The surface this antibody Fv covers is formed mainly by two helical stretches of an RNA-binding protein and the loops beside them. It mixes aromatic and aliphatic side chains with several arginines.

Target sequence: MKLLISGLPQSASLDEVKALVFRYSHADCRDIELVGAADEHPAALIAVKGANWTTLNTIRRRLHGMYWHRCRLSVQVLSFWDVSEAAEARRQTRTAVPGRV

Starting heavy chain (HC) and light chain (LC): VH: EVQLVESGGGLVQPGGSLRLSCAASGFTLSNSIMNWVRQAPGKGLEWVGEIISSESFSTTHYAESVKGRFTISRDDSKNSLYLQMNSLKTEDTAVYYCARLGFPSIPGLGGEYDMDPWGQGTTVTVSS VL: DIVMTQTPLSLSVTPGQPASISCKSSQSLEYGDENIAFNWVLQKPGQSPQRLIYELSNRDSGVPDRFSGSGSGTDFTLKISRVEAEDVGVYYCMQSLDGYTFGQGTKLEIK

Predicted structure:
């Protein structure tokens, strides 16, 4: 399972996103990927080691809808998201799961 | 026992530089949120900056009044936090504290947030 | 930066009487569901600052129950139901949502 943080400022670095998550949860997000880094509002796809759905949903409830660096964040838990970027382009492009490359 | 001890304060002329140290004991500075806070004589507390770090990342943030002049760093081998102060101004005269300012953890992800230790402070005087 | 504004800046109280300190933030300190990144810090005379109340209303270990924190959004209050001589010092509100910012401080004295 993974956490998706959308609506990030374009200037956000991976370390700043890790710090954001650490500040509000003390979770060390070692496995993190920026999606749409050239976009005005990129997203971050995050794995938290050892986290179950309840733990990830608690992080989501702390971060979802907050303003951070003048951007409103949207946070989702992806309960079965395939983390392989080589995975078949899923069905598509209209998927409700952002962050596919 | 958790303790923070600042050192390196002193008298310096405007435009000079000074490096403060903060030795931590009873916990590891990695996986922590560490801060510098200062207090000018007879004035209130002013946040200077933070370093948020774990084994996999480190990031720093600064108050606008010191941005570009001050740098926070750490040395994990000495379990110590540093504040490098450059281009010092008379307005930087203060007692400087290091502090671990925490945030509530989530059960199952980390230790429970139980205290915010502050050091005893070290005095910096910037005067001609 | 988030600005924190305290009132009053000085308070003189007869022992046994209540005291109240207000703090306003320049923006909401709410995060997620029912969480507020707002804290109170006490600096007793000649001592380093110490945490008093965290996350709006949670008293730190060893803080008497005569201290209570409350508020919502941008408006916060510290109340002391009965002031004692040991309560003297400077009380600071502090936001912890984006970095940290302190109010100007309220000096509490015994009349």
């Amino acid at each position: 399972m993974k956490l998706l943080i959308s609506g990030l400022p374009q200037s956000a670095s991976l370390d700043e996103v890790k710090a954001l998550v650490f500040r509000y949860s003390h979770a060390d997000c070692r496995d993190i990927e920026l999606v749409g880094a050239a976009d005005e509002h990129p997203a971050a796809l995050i794995a938290v080691k050892g986290a179950n759905w309840t733990t990830l949903n608690t992080i989501r409830r702390r971060l979802h809808g907050m303003y951070w660096h003048r951007c409103r964040l949207s946070v989702q838990v992806l309960s079965f998201w395939d983390v392989s970027e080589a995975a078949e382009a899923r069905r598509q492009t209209r998927t409700a799961v952002p962050g596919r490359v | 026992e958790v303790q923070l001890v600042e050192s390196g304060g002193g008298l310096v002329q405007p435009g000079g530089s000074l490096r403060l140290s903060c030795a931590a004991s009873g916990f590891t500075l990695s996986n922590s949120i560490m801060n510098w806070v200062r207090q000018a004589p007879g004035k209130g507390l002013e946040w200077v900056g933070e370093i948020i770090s774990s084994e996999s990342f480190s990031t720093t943030h600064y108050a606008e009044s010191v941005k570009g002049r001050f740098t926070i760093s750490r040395d994990d081998s000495k379990n110590s936090l540093y504040l490098q102060m450059n281009s010092l101004k008379t307005e930087d005269t203060a007692v400087y504290y290091c502090a671990r300012l925490g945030f509530p953890s989530i059960p199952g992800l980390g230790g429970e947030y139980d205290m915010d230790p502050w050091g005893q402070g070290t005095t910096v005087t910037v005067s001609s | 930066d988030i600005v924190m504004t305290q009132t009053p800046l000085s308070l003189s109280v007869t022992p046994g009487q209540p005291a109240s300190i207000s703090c306003k933030s320049s923006q909401s300190l709410e995060y997620g569901d029912e969480n507020i990144a707002f804290n109170w810090v006490l600096q007793k005379p000649g001592q380093s600052p110490q945490r008093l109340i965290y996350e709006l209303s949670n008293r730190d270990s060893g803080v008497p129950d005569r201290f209570s924190g409350s508020g919502s959004g941008t408006d916060f209050t510290l109340k002391i139901s009965r002031v004692e001589a040991e309560d003297v010092g400077v009380y600071y509100c502090m936001q912890s949502l984006d970095g940290y910012t302190f109010g100007q401080g309220t000096k509490l004295e015994i009349k």

Numbering is sequential along each chain, and residues without HC or LC belong to the target. Nothing here has been measured, and every structure and outcome is a computed prediction. Each step is compared with the baseline, the best design so far.

What happens with HC P104Q and LC G32H together? Predicted affinity falls. HC Pro104 in CDR-H3 and LC Gly32 in CDR-L1 both make backbone hydrogen bonds to Arg62, and proline and glycine may favor loop shapes that allow them. The variant cannot be placed reliably on the target, so its contacts are unknown.

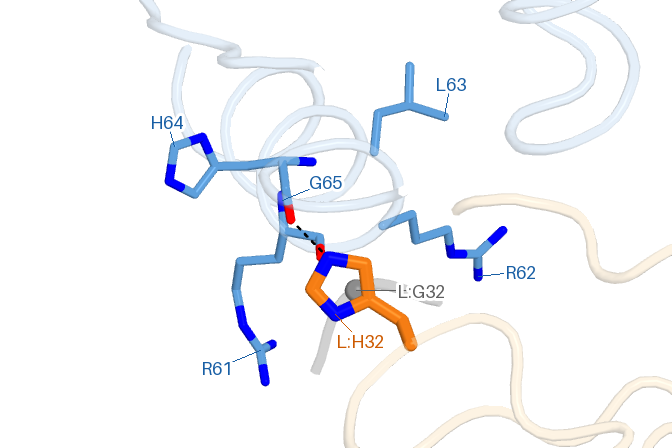
LC G32H beside Arg61 to Gly65, with the old side chain gray, the new one orange and target residues blue. Throughout, dashed lines are the polar contacts of just the one model drawn; only those that persist from model to model count as bonds in the text.

How about HC S105P/I106V with LC Y31F/D33E? Predicted binding is improved, and this becomes the baseline. HC Pro105 keeps the contact with His26, while the smaller HC Val106 gains a backbone hydrogen bond with Ser25. LC Phe31 adds Met66 to its neighbors Tyr24 and Arg62. LC Glu33 forms salt bridges with Arg60 and Arg61, plausibly because glutamate reaches farther than aspartate. Any of the four could contribute.

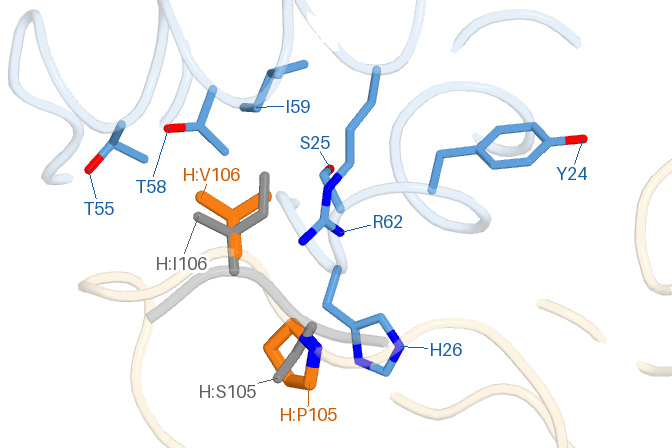
HC S105P/I106V near Ser25, His26, Thr55, Thr58 and Arg62.

What does HC S54G do in CDR-H2? It comes out ahead in the prediction and is kept. The serine's hydrogen bond to Asp28 disappears, but HC Glu55 gains a backbone hydrogen bond to that residue, and HC Ser56 switches from Asp28 to Lys18. Glycine's flexibility may let the loop settle better.

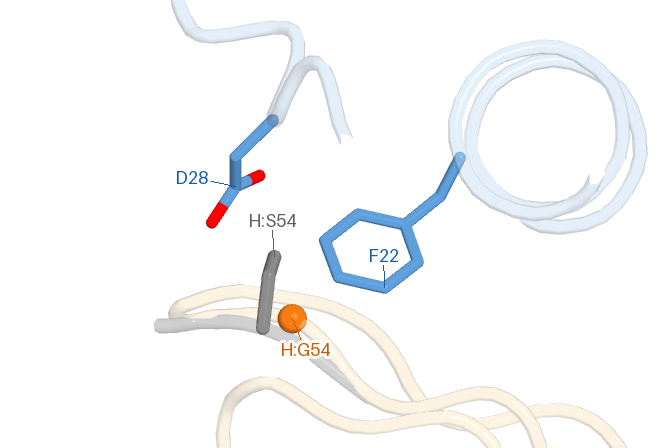
HC S54G beside Phe22 and Asp28.

And HC I33V/D114Y? Predicted affinity is higher, so both are carried forward. In CDR-H1, HC Val33 stays against Phe22 but lacks isoleucine's contact with Arg23. Neither residue at HC 114 touches the target consistently at this stage, and the contacts do not clearly explain the gain.

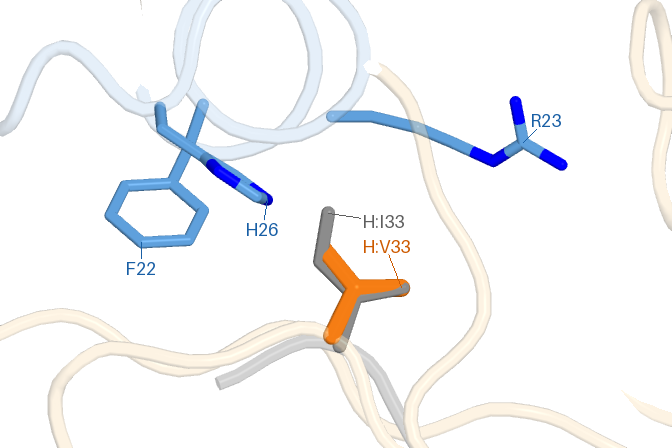
HC I33V near Phe22, Arg23 and His26.

Where does HC I52A/E55I/S56T/P105I lead? Predicted affinity is far lower, and no reliable complex emerges. In the baseline, HC Ile52 lies against Ala19, Phe22 and Arg23, HC Glu55 pairs with Lys49, HC Ser56 bonds to Lys18, and HC Pro105 meets His26. Removing nonpolar bulk and a charge partner could both hurt, but the effects cannot be separated.

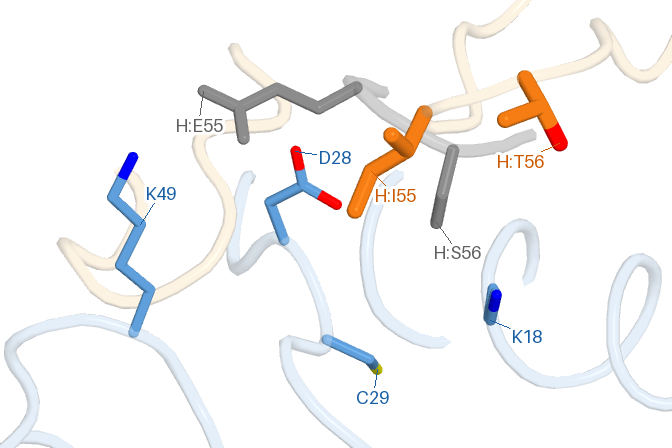
HC E55I/S56T, laid onto the earlier design's pose, near Lys18, Asp28 and Lys49.

What follows from HC E55D/L109S with LC G32F/N35D? Predicted binding is greatly reduced. The shorter HC Asp55 loses the Lys49 salt bridge while staying near the like-charged Asp28, and HC Ser109 gives up leucine's contacts with Ala27 and Thr55. LC Phe32 presses against Arg61 through His64, but LC Glu33 loses its backbone bond to Arg61, perhaps through crowding. LC 35 remains peripheral.

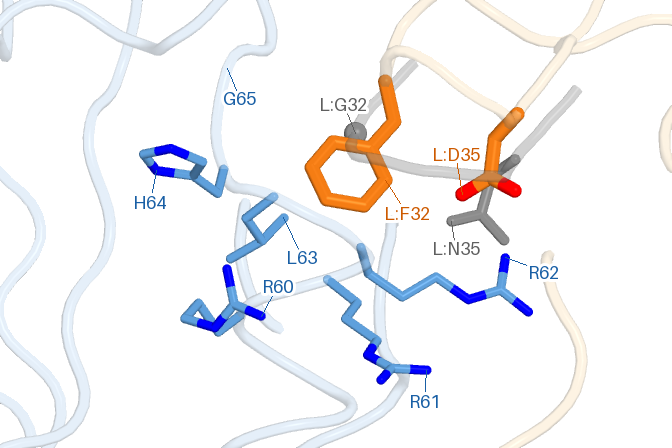
LC G32F/N35D beside Arg60 to Gly65.

How does HC P104T fare alone? It comes out behind in the prediction. The backbone bond to Arg62 goes, as do the HC Pro105 contact with His26 and the HC Val106 bond to Ser25. Losses spreading to the neighbors suggest that the proline ring holds this part of CDR-H3 in shape.

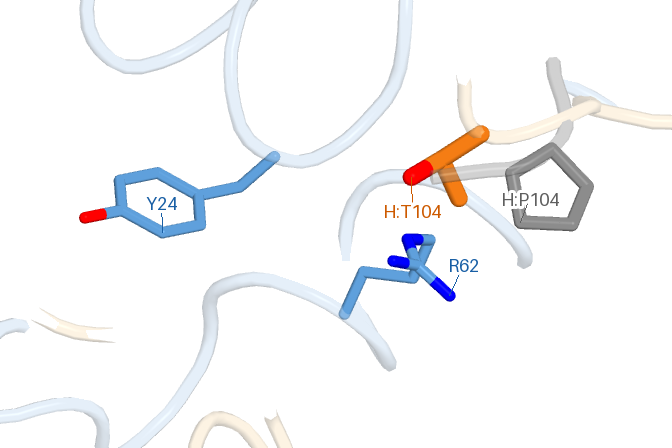
HC P104T near Tyr24 and Arg62.

What is the effect of HC F103Y/V106L? Predicted binding is essentially unchanged, and the baseline stays. HC Tyr103 only grazes Tyr24, where phenylalanine sits firmly. HC Leu106 keeps Thr55, Thr58 and Ile59 but loses Ser25 and Arg62. A new salt bridge between LC Glu55 and Arg62 may compensate.

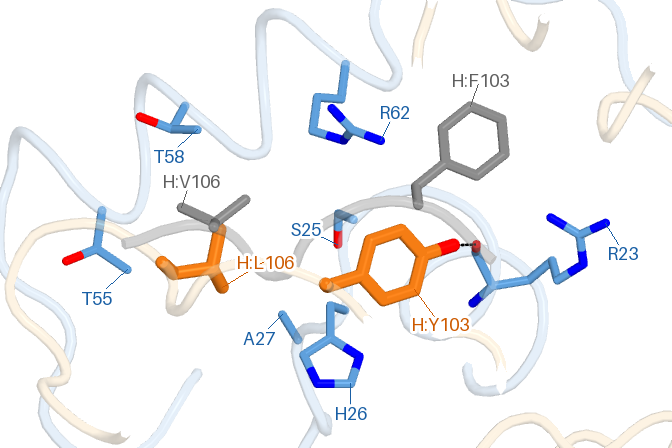
HC F103Y/V106L near Arg23, Ser25, Thr55, Thr58 and Arg62.

What about HC D116S with LC E30V? Predicted affinity rises, and the pair joins the baseline. Neither position holds a lasting target contact, before or after. Elsewhere, LC Glu55 pairs with Arg62 and LC Leu97 gains a backbone bond to Arg23, while HC Pro104 and HC Val106 release Arg62. The benefit seems indirect, and its cause is unclear.

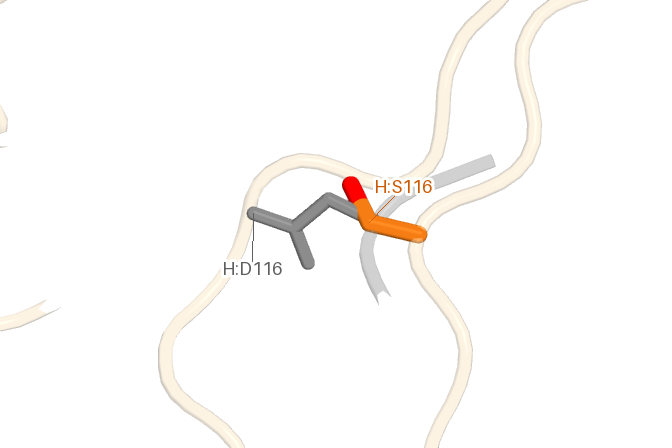
HC D116S, with no target residue close enough to be drawn.

Which way does HC N31Y/P104A move things? Predicted affinity is lower. HC Tyr31 meets Asp28 more closely than asparagine does, but HC Ala104 loses proline's slight contact with the target. As with threonine there, HC Pro105 leaves His26 and HC Val106 loses its Ser25 bond. That again fits a shaping role for proline, though the tyrosine may also matter.

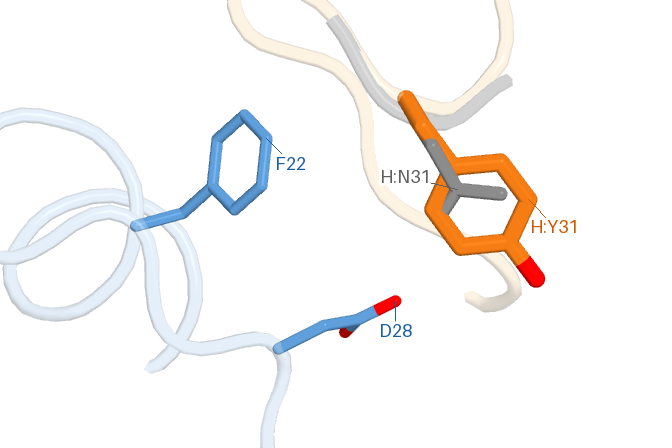
HC N31Y beside Phe22 and Asp28.

What if HC T59A is paired with LC F31Y? Predicted binding is reduced. HC Thr59 rests against Asp15 and Ala19, whereas alanine only brushes Ala19. LC Tyr31 keeps Tyr24 and Arg62 and adds Met66, yet LC Asn35 and LC Glu55 both lose Arg62. Either substitution could be responsible.

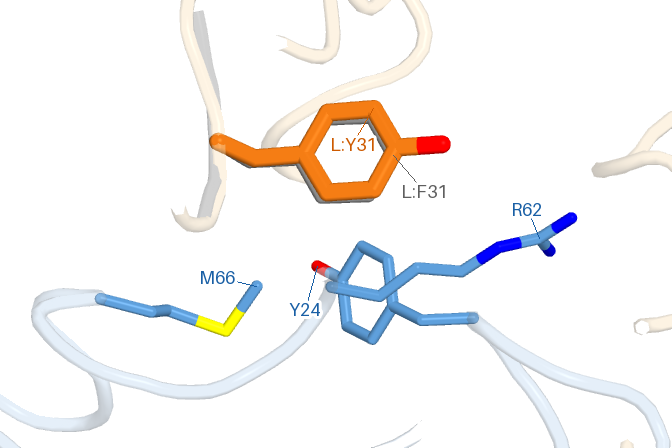
LC F31Y among Tyr24, Arg62 and Met66.

How do HC F57L and LC F31V perform together? They come out far behind in the prediction. HC Phe57 spans Asp15, Lys18, Ala19 and Phe22, while leucine reaches only Lys18 and Ala19, and neighboring CDR-H2 contacts lapse too. LC Val31 touches Tyr24 and Met66 but misses Arg62. Broad rings probably cover these patches better than smaller branched side chains.

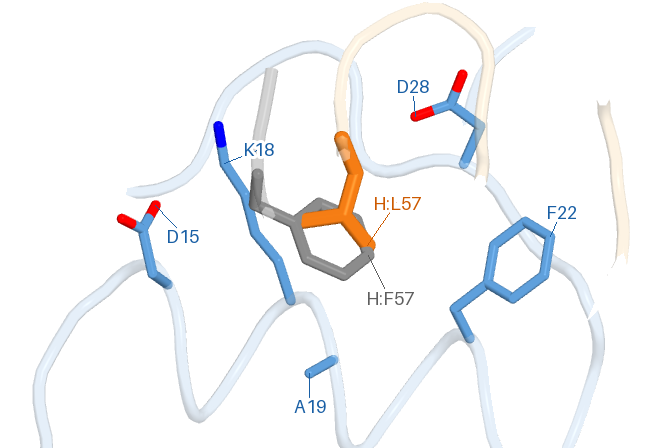
HC F57L near Asp15, Lys18, Ala19 and Phe22.

What comes of HC V33T/P105S/V106I/L109F? Predicted affinity falls. The more polar HC Thr33 scarcely reaches Phe22, although HC Ser105 still meets His26. HC Ile106 gains Arg62 but loses the backbone bond with Ser25. HC Phe109 adds His26 and Val48, while HC Pro107 loses its backbone bond to Thr55. The added bulk may come at the expense of backbone fit.

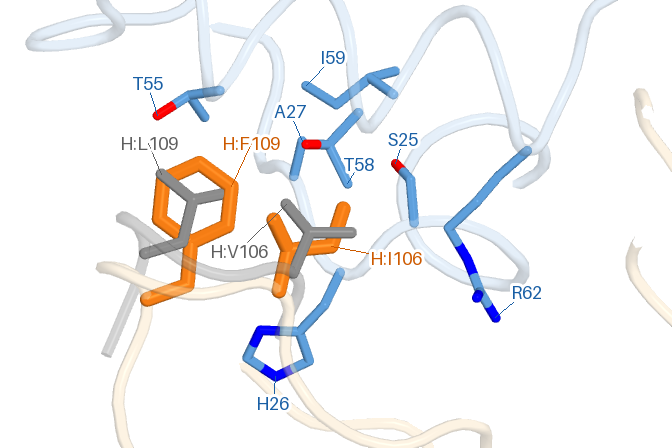
HC V106I/L109F near Ser25, His26, Ala27, Thr55 and Arg62.

And HC F103Y by itself? Predicted affinity is about the same, so phenylalanine stays. Both rings lie against Tyr24, and the hydroxyl appears to add nothing. LC Leu97 loses its backbone bond to Arg23 without evident cost.

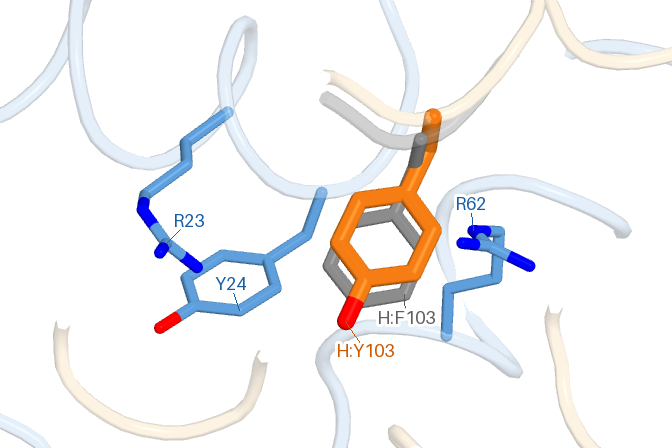
HC F103Y beside Arg23, Tyr24 and Arg62.

What do HC S53P/S56N and LC G32A/S96G bring? Predicted binding is sharply reduced. HC Pro53 gains contact with Phe22, but HC Asn56 loses the Lys18 hydrogen bond and HC Phe57 loses Lys18 and Ala19, suggesting a displaced CDR-H2. LC Ala32 touches Arg62 and Leu63 without glycine's backbone bond, while LC Gly96 retains the bond to Arg23. No single cause is isolated.

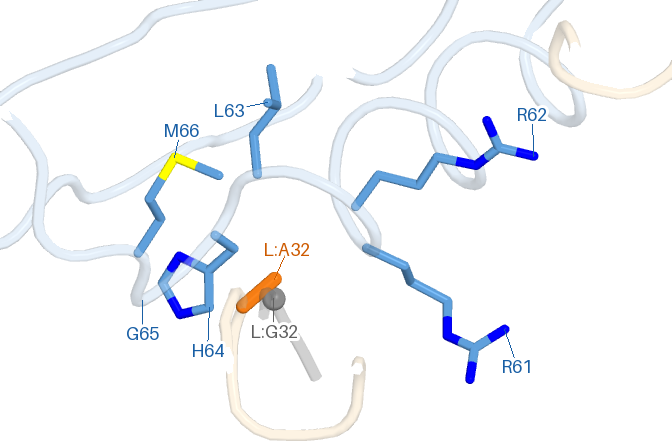
LC G32A beside Arg61 to Met66.

The best design overall carries HC I33V/S54G/S105P/I106V/D114Y/D116S and LC E30V/Y31F/D33E. Its predicted affinity is far higher than that of the start, and its interface is modelled with confidence.

Final sequences: VH: EVQLVESGGGLVQPGGSLRLSCAASGFTLSNSVMNWVRQAPGKGLEWVGEIISGESFSTTHYAESVKGRFTISRDDSKNSLYLQMNSLKTEDTAVYYCARLGFPPVPGLGGEYYMSPWGQGTTVTVSS VL: DIVMTQTPLSLSVTPGQPASISCKSSQSLVFGEENIAFNWVLQKPGQSPQRLIYELSNRDSGVPDRFSGSGSGTDFTLKISRVEAEDVGVYYCMQSLDGYTFGQGTKLEIK

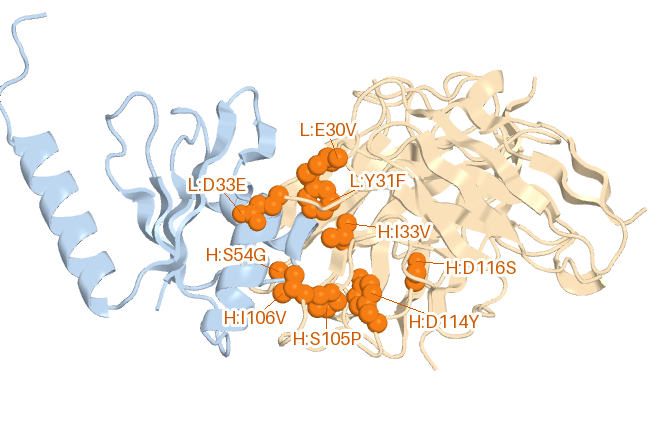
The final complex, with the target pale blue, the binder pale orange and side chains that differ from the start as orange spheres.

So what does this target want? Around Ala19 and Phe22, the predictions favor nonpolar cover from HC Val33, HC Ile52 and the ring of HC Phe57, flanked by the small hydroxyl residues HC Ser56 and HC Thr59. At Tyr24 they favor aromatic rings at LC 31 and HC 103, the latter accepting phenylalanine or tyrosine. Glutamates meet the arginines: HC Glu50 at Arg23, HC Glu55 at Arg30, LC Glu33 at Arg60 and Arg61, and LC Glu55 at Arg62. Acids without a partner, at HC 114, HC 116 and LC 30, appear dispensable.

The predictions also favor glycine at HC 54 and proline at HC 104, each supported by a single substitution, with HC Pro105 against His26, a compact HC Val106 at Ser25, and HC Leu109 against Ala27 and Thr55. They argue against replacing HC Pro104 and, less directly because the evidence comes from combined substitutions, against adding a side chain at LC Gly32 or shrinking HC Ile52, HC Phe57 or LC Phe31.